Biochemist: The target is a HicA family toxin from a type II toxin-antitoxin system, and the binder is a nanobody.

Target: MGALSNVSIAQFRAVLTMLGLRCVRTKGGHEAWQEEGMFRPVIFQTHVDPVPEFIIRSNIRTLGITREEFIRLLNS

Starting nanobody: EVQLVESGGGLVQPGRSLTLSCAASGFDIGYQRAGWYRQAPGKQRELVAAINPYGADYADSVKGRFTISRDNAKNSIYLQMNSLRPEDTALYYCAAVDFRDYRDYWGQGTQVTVSS

Modelled complex:
């Protein structure tokens, strides 16, 4: 699967929701999502769909999970 | 069954050090996102330190004084607390996410009291 190169905003939000994050801020065409166990939010543009792969990779690091775990969640 | 058990709390004087331990059972903590939290009476619980596959991060109030670490052989995480201050007085919890079911698991807490 070219899983990270074609992740829609809807799919990304779904994975964030599965991980327990909530949207905590919407400003300037960006959403910030966070949960209690994070020092910094996940941030992405709402007008760029699919989400650029480098943004997905960066946010996987912010989420503190592996690429493999993220892909598993996408396919669930 | 997943369990997290904290230990190492106590009463110490300002400027002293303590090491908190959190032993995990029922899952392998080495591959999990985990952290230490604290809650003082009448305050909201706050994240103090976090560790994940990419490294560790800390609340601004403890940077340079506290260090989170992981020992995969003992299936445990630790919080080294140096230069303790009265403001560090709190009930300290460890918590981890089990990625098999995406649930947060919490320990019972261990009390740290920093007082003269």
């Amino acid at each position: 699967m070219g899983a990270l190169s074609n992740v829609s905003i809807a799919q990304f939000r779904a994975v964030l929701t599965m991980l327990g994050l909530r949207c905590v801020r919407t400003k300037g065409g960006h959403e910030a999502w966070q949960e209690e166990g994070m020092f910094r939010p996940v941030i992405f543009q709402t007008h760029v769909d699919p989400v650029p792969e480098f943004i997905i990779r960066s946010n996987i690091r912010t989420l503190g999970i592996t690429r493999e775990e993220f892909i598993r969640l996408l396919n669930s | 069954e997943v369990q997290l058990v904290e230990s190492g709390g106590g009463l110490v004087q300002p400027g002293r050090s303590l090491t908190l331990s959190c032993a995990a059972s029922g899952f392998d903590i080495g591959y999990q996102r985990a952290g230490w939290y604290r809650q003082a009476p009448g305050k909201q619980r706050e994240l103090v330190a976090a560790i994940n596959p990419y490294g560790a991060d800390y609340a601004d109030s403890v940077k340079g004084r506290f260090t989170i670490s992981r020992d995969n052989a003992k299936n445990s995480i630790y919080l080294q607390m140096n230069s303790l201050r009265p403001e560090d007085t709190a009930l300290y919890y460890c918590a981890a996410v089990d990625f098999r079911d995406y649930r947060d698991y919490w320990g019972q807490g261990t009390q740290v009291t920093v007082s003269s």

Where do they meet?

Structural biologist: The site spans the target's Glu35 to Phe39 loop, helix residues Met18 and Leu19, and the helices and loop between Ile60 and Leu73. All structures and outcomes here are computed predictions about the interface, not measurements. Numbering runs sequentially, without an antibody scheme. Each round changes the template, the best nanobody so far.

Biochemist: Binder Ala50 and Asp57 touch target Phe39, and Asp57 pairs with target Arg40. Does A50W+D57V improve affinity?

Structural biologist: No, predicted affinity drops, and no reliable pose emerges. Crowding by tryptophan or losing the salt bridge could be responsible.

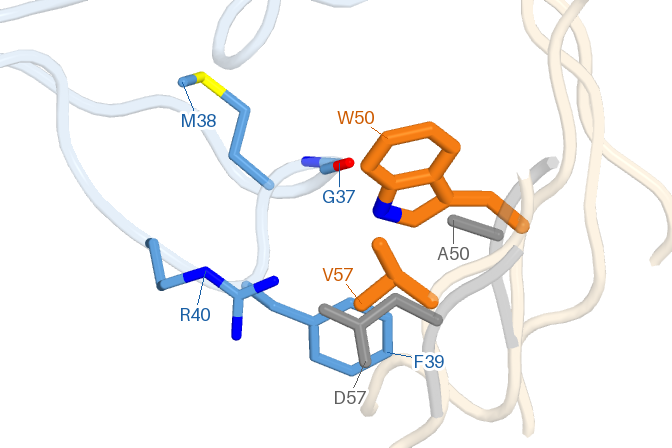
A50W+D57V overlaid on the template's pose near target Phe39 and Arg40, with old side chains gray, new ones orange and target residues blue. These views use one predicted model apiece and draw its polar contacts as dashes; a bond that most other predictions lack is treated as absent in the text.

Biochemist: Binder Pro53 grazes target Gly64 and Thr66. Binder Tyr54 lies against target Arg61, Gly64 and Ile65, hydrogen-bonding to Ile65's backbone. Is binding lost with P53G+Y54D?

Structural biologist: Yes, predicted binding declines. The pose is uncertain, but a floppier loop or the missing ring might explain it.

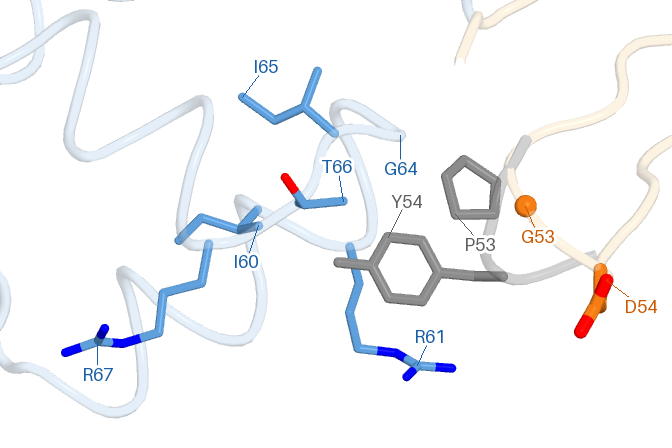
P53G+Y54D overlaid on the template's pose near target Arg61, Gly64 and Ile65.

Biochemist: Binder Arg33 pairs with target Glu35 and hydrogen-bonds to target Leu63's backbone. Tighter or looser after R33Y+Y54G?

Structural biologist: Looser, in the prediction, with no dependable pose. Both changes remove interacting side chains, so either could be costly.

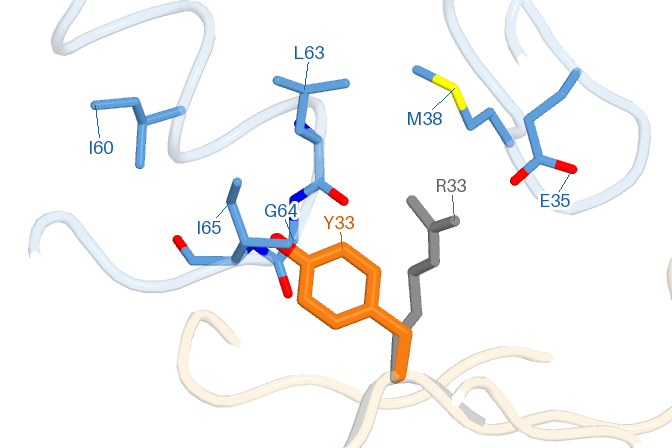
R33Y overlaid on the template's pose near target Glu35 and Leu63.

Biochemist: Binder Asp101 has no consistent partner, while Tyr102 touches target Leu19 and Leu73 and hydrogen-bonds to Glu69. Your verdict on D101R+Y102G?

Structural biologist: A predicted hindrance. Placement is unclear; glycine may sacrifice packing or loosen CDR3, though the changes aren't separated.

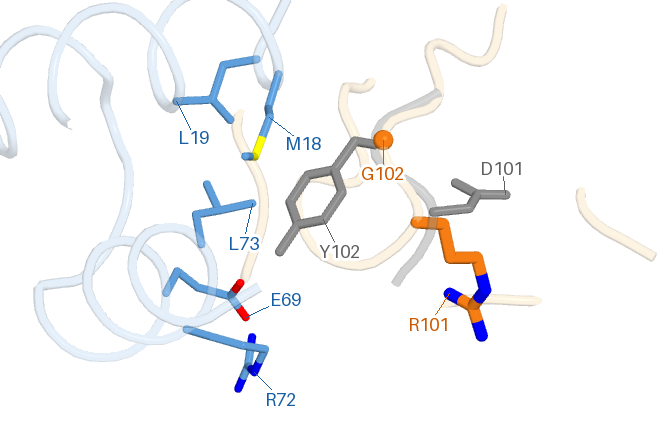
D101R+Y102G overlaid on the template's pose near target Leu19, Glu69 and Leu73.

Biochemist: Back to binder Pro53 and Tyr54, beside target Gly64. True or false: P53I+Y54A binds less well than the template.

Structural biologist: True, as modelled, and without a trustworthy pose. Losing the ring is a plausible cause.

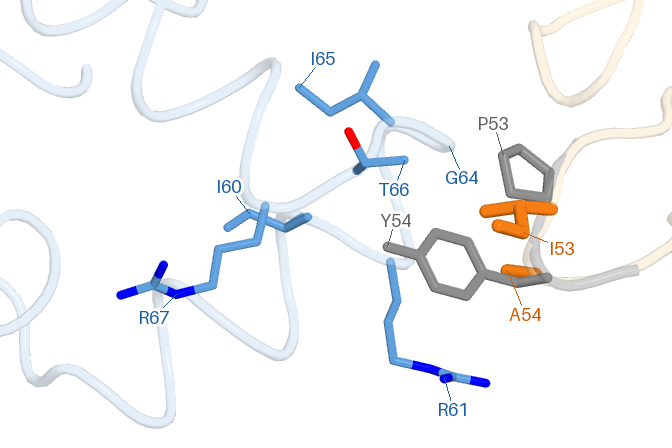
P53I+Y54A overlaid on the template's pose near target Arg61, Gly64 and Ile65.

Biochemist: Does P53I alone, at that light contact with target Gly64 and Thr66, improve affinity?

Structural biologist: Yes, predicted affinity improves, making this the template. Ile53 also brushes target Ile65. Binder Arg33 settles against target Glu35, while binder Phe99 leaves target Glu69. These small shifts don't clearly explain the gain, but the result implicates Y54A in the previous round.

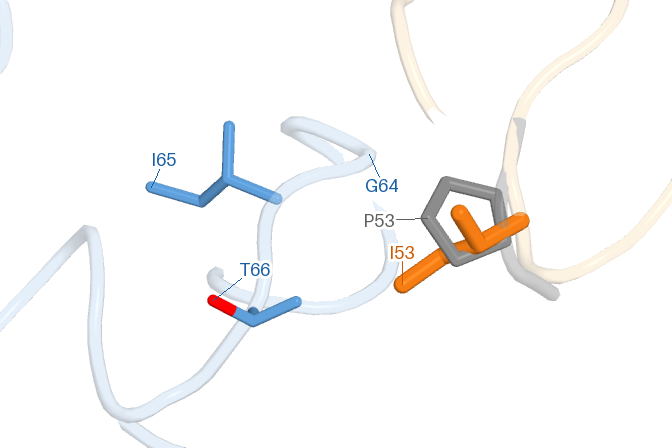
P53I beside target Gly64, Ile65 and Thr66.

Biochemist: Binder Tyr31 makes no lasting contact, and Asn52 rests on target Gly64. Is binding lost with Y31W+N52L?

Structural biologist: Yes, predicted binding declines sharply, leaving no credible pose. Leucine may fit poorly against the target's backbone there, but tryptophan could share the blame.

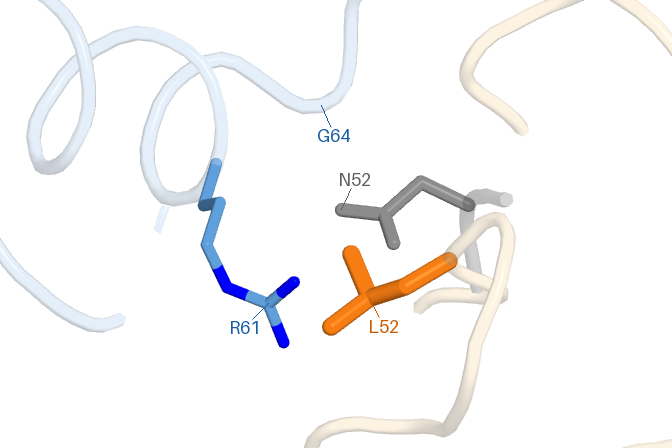
N52L overlaid on the template's pose near target Arg61 and Gly64.

Biochemist: Binder Tyr102 now touches target Leu19, Glu69 and Leu73, hydrogen-bonding to Glu69 and Arg72. Binder Asp104 sits near target Glu35. Tighter or looser after Y102V+D104K?

Structural biologist: Tighter, by prediction, and both carry forward. Val102 keeps only the Leu19 contact, and Lys104 forms a salt bridge with Glu35, which loses its packing against binder Arg33. Turning repulsion into attraction probably helps, though neither change is isolated.

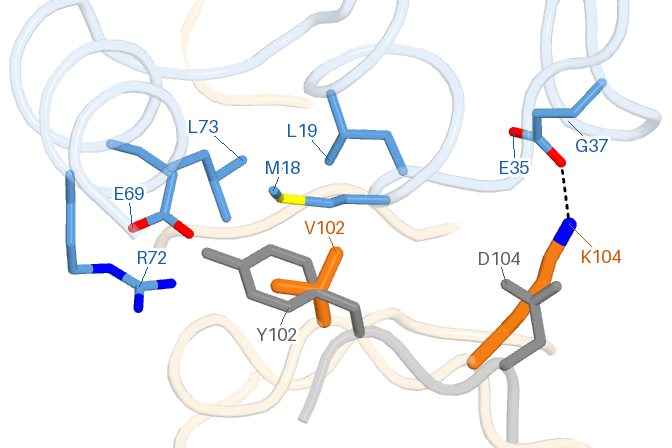
Y102V+D104K beside target Leu19, Glu35 and Glu69.

Biochemist: Binder Asn52 still meets target Gly64, and binder Val97 has no regular partner. Is N52T+V97M a help, a hindrance or neither?

Structural biologist: A predicted help, so both join the template. Thr52 holds the Gly64 contact, and Met97 just reaches target Leu19. Binder Arg33 gains target Met38, and binder Phe99 gains Gly64, suggesting a snugger overall fit.

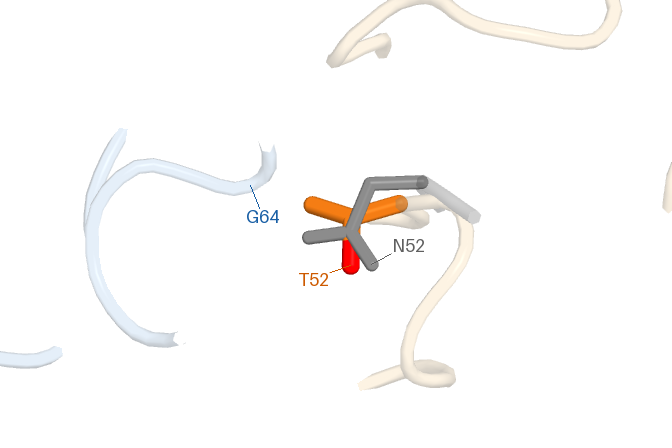
N52T beside target Gly64.

Biochemist: Binder Val102 now touches target Met18 and Leu19. True or false: V102A weakens binding.

Structural biologist: False; predicted binding is about equal, and the template stays. Ala102 keeps only Met18, and binder Asp57 loses its bridge to target Arg40. A small side chain apparently suffices here.

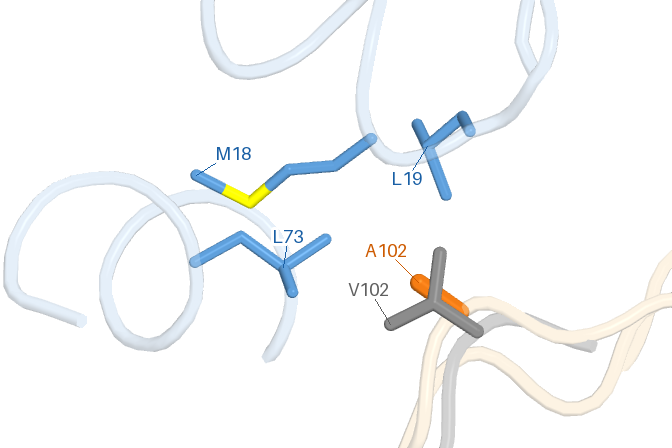
V102A beside target Met18 and Leu19.

Biochemist: Binder Asp57 contacts target Phe39 and Arg40, while binder Arg100's backbone hydrogen-bonds to target Arg72. Does D57Y+R100A improve affinity?

Structural biologist: No, computed affinity is steady, so neither is kept. Tyr57 touches Phe39 without the salt bridge, and Ala100 retains the backbone bond. Binder Tyr54 gains target Ile60; binder Phe99 loses a regained contact with target Glu69. Neither original charge seems essential.

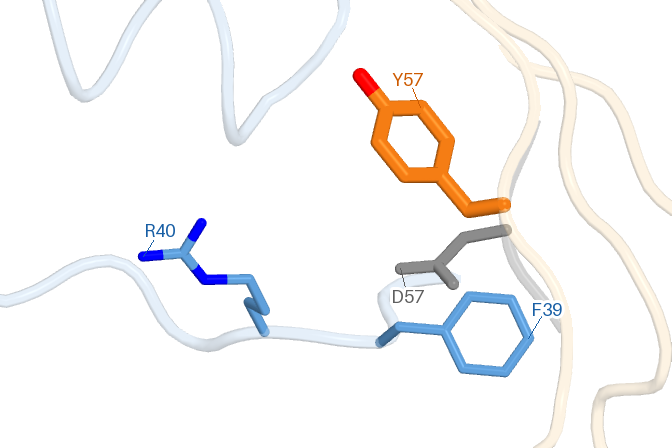
D57Y beside target Phe39 and Arg40.

Biochemist: Binder Phe99 nestles among target Leu19, Gly64, Ile65 and Glu69, its backbone bonding to Arg72. Binder Val102 touches target Met18 and Leu19. Is binding lost with F99L+V102Y?

Structural biologist: No, it's predicted to be preserved, and the template stands. Leu99 keeps only the backbone bond, while Tyr102 touches target Leu19 and Leu73 and hydrogen-bonds to Glu69 and Arg72. Binder Arg33 and Met97 gain packing, but Asp57 loses its bridge and Arg100 its backbone bond. Gains and losses may cancel.

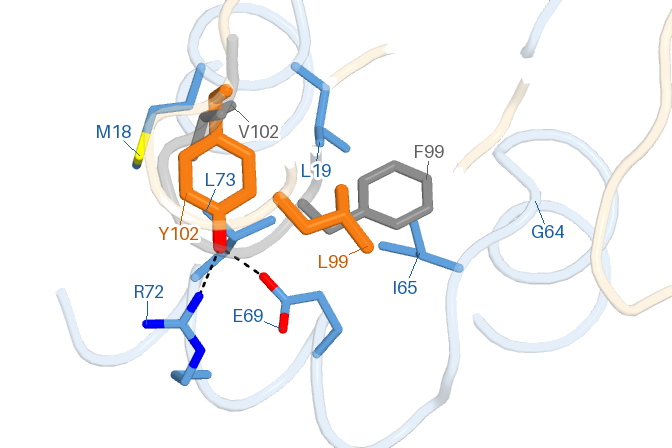
F99L+V102Y beside target Leu19, Ile65, Glu69 and Arg72.

Biochemist: Binder Arg100 has that backbone bond to target Arg72, and binder Asp101 lacks a stable contact. Tighter or looser after R100S+D101R?

Structural biologist: Tighter, as computed, and both are adopted. Ser100 keeps the bond, and Arg101 finds no steady partner. Binder Met97 closes on target Leu19, while binder Asp57 and Phe99 lose target Arg40 and Glu69, respectively. The contacts don't explain the gain.

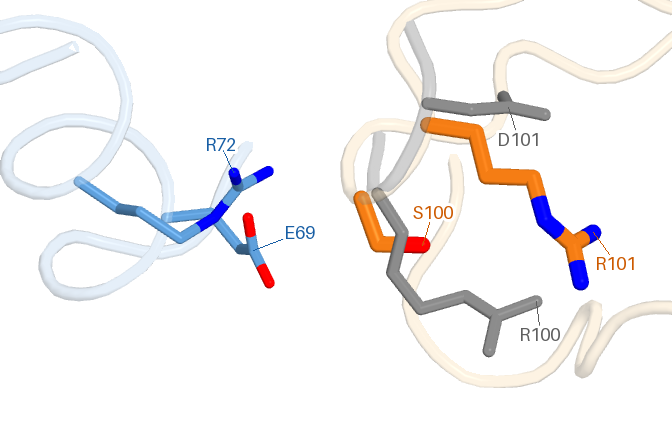
R100S+D101R near target Glu69 and Arg72.

Biochemist: Binder Tyr31 now skims target Gly64. Binder Tyr54 covers target Ile60, Arg61, Gly64 and Ile65, still bonding to Ile65's backbone. Your verdict on Y31H+Y54D?

Structural biologist: A predicted hindrance. His31 still skims Gly64 and binder Phe99 recovers target Glu69, but Asp54 touches only Arg61. The ring's lost coverage is the likely cost.

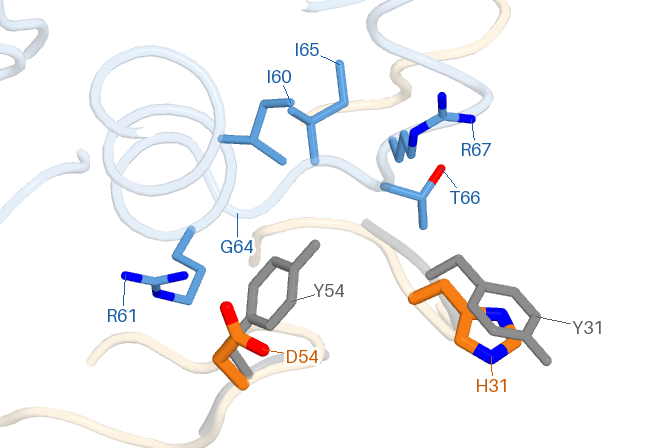
Y31H+Y54D near target Ile60, Arg61, Gly64 and Ile65.

Biochemist: Binder Tyr54 has those same contacts, and Asp57 touches only target Phe39. True or false: Y54F+D57E binds less well.

Structural biologist: False; it's expected to bind about as well, leaving the template unchanged. Phe54 loses Ile65 and the hydrogen bond but keeps the rest, and Glu57 adds a bridge to target Arg40. The ring probably matters more than the hydroxyl, although that bridge could be compensating.

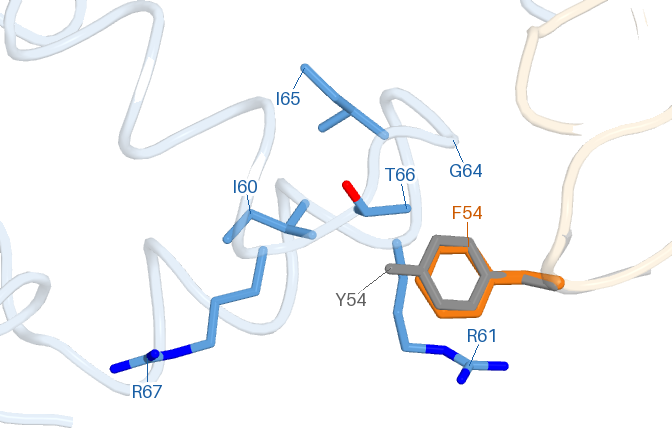
Y54F beside target Ile60, Arg61, Gly64 and Ile65.

Biochemist: Binder Ile53 leans on target Thr66, next to the patch under binder Tyr54. Does I53Q+Y54N improve affinity?

Structural biologist: No, predicted affinity drops. Gln53 and Asn54 hydrogen-bond to the backbones of target Ile65 and Arg61, respectively, but these bonds apparently can't replace the lost packing.

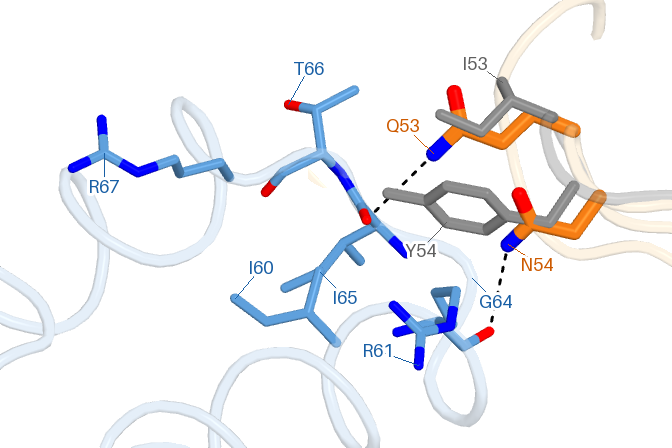
I53Q+Y54N beside target Arg61, Ile65 and Thr66.

Biochemist: Which design comes out best?

Structural biologist: The one carrying N52T+P53I+V97M+R100S+D101R+Y102V+D104K. It is predicted to bind far better than the start, with a confidently modelled interface.

Its sequence: EVQLVESGGGLVQPGRSLTLSCAASGFDIGYQRAGWYRQAPGKQRELVAAITIYGADYADSVKGRFTISRDNAKNSIYLQMNSLRPEDTALYYCAAMDFSRVRKYWGQGTQVTVSS

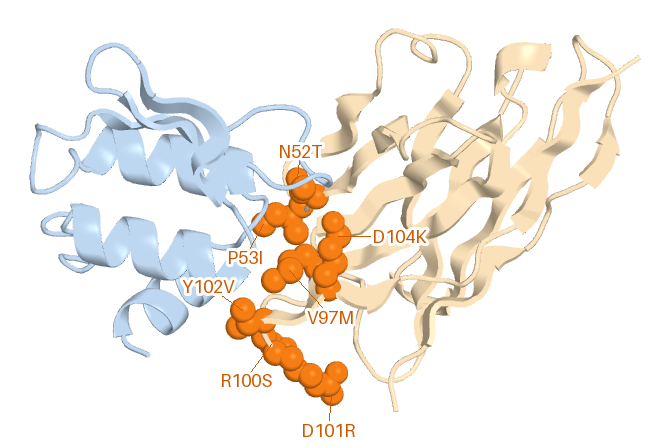
The whole final complex, with the target pale blue, the binder pale orange and changed side chains as orange spheres.

Biochemist: So what does this target want from a binder?

Structural biologist: The predictions favor an aromatic ring at binder position 54, over target Ile60, Arg61 and Gly64, with isoleucine at 53 and compact threonine at 52. They favor positive partners for the target's acidic loop: Arg33 and Lys104 for Glu35, and the unvaried Arg45 for Glu36. Binder Tyr37, Leu47 and Ala50 pack along that loop through Phe39.

Around target Leu19, they favor hydrophobic side chains such as binder Met97, Phe99 and Val102, with some freedom of size at 102. Binder position 100 bonds through its backbone and accepts several side chains, and the salt bridge from 57 looks optional.

They argue against small or nonaromatic polar residues at 54. More tentatively, since these changes come paired, avoid tryptophan at 50, leucine at 52, glycine at 102, losing Arg33, or leaving an acid at 104 facing target Glu35.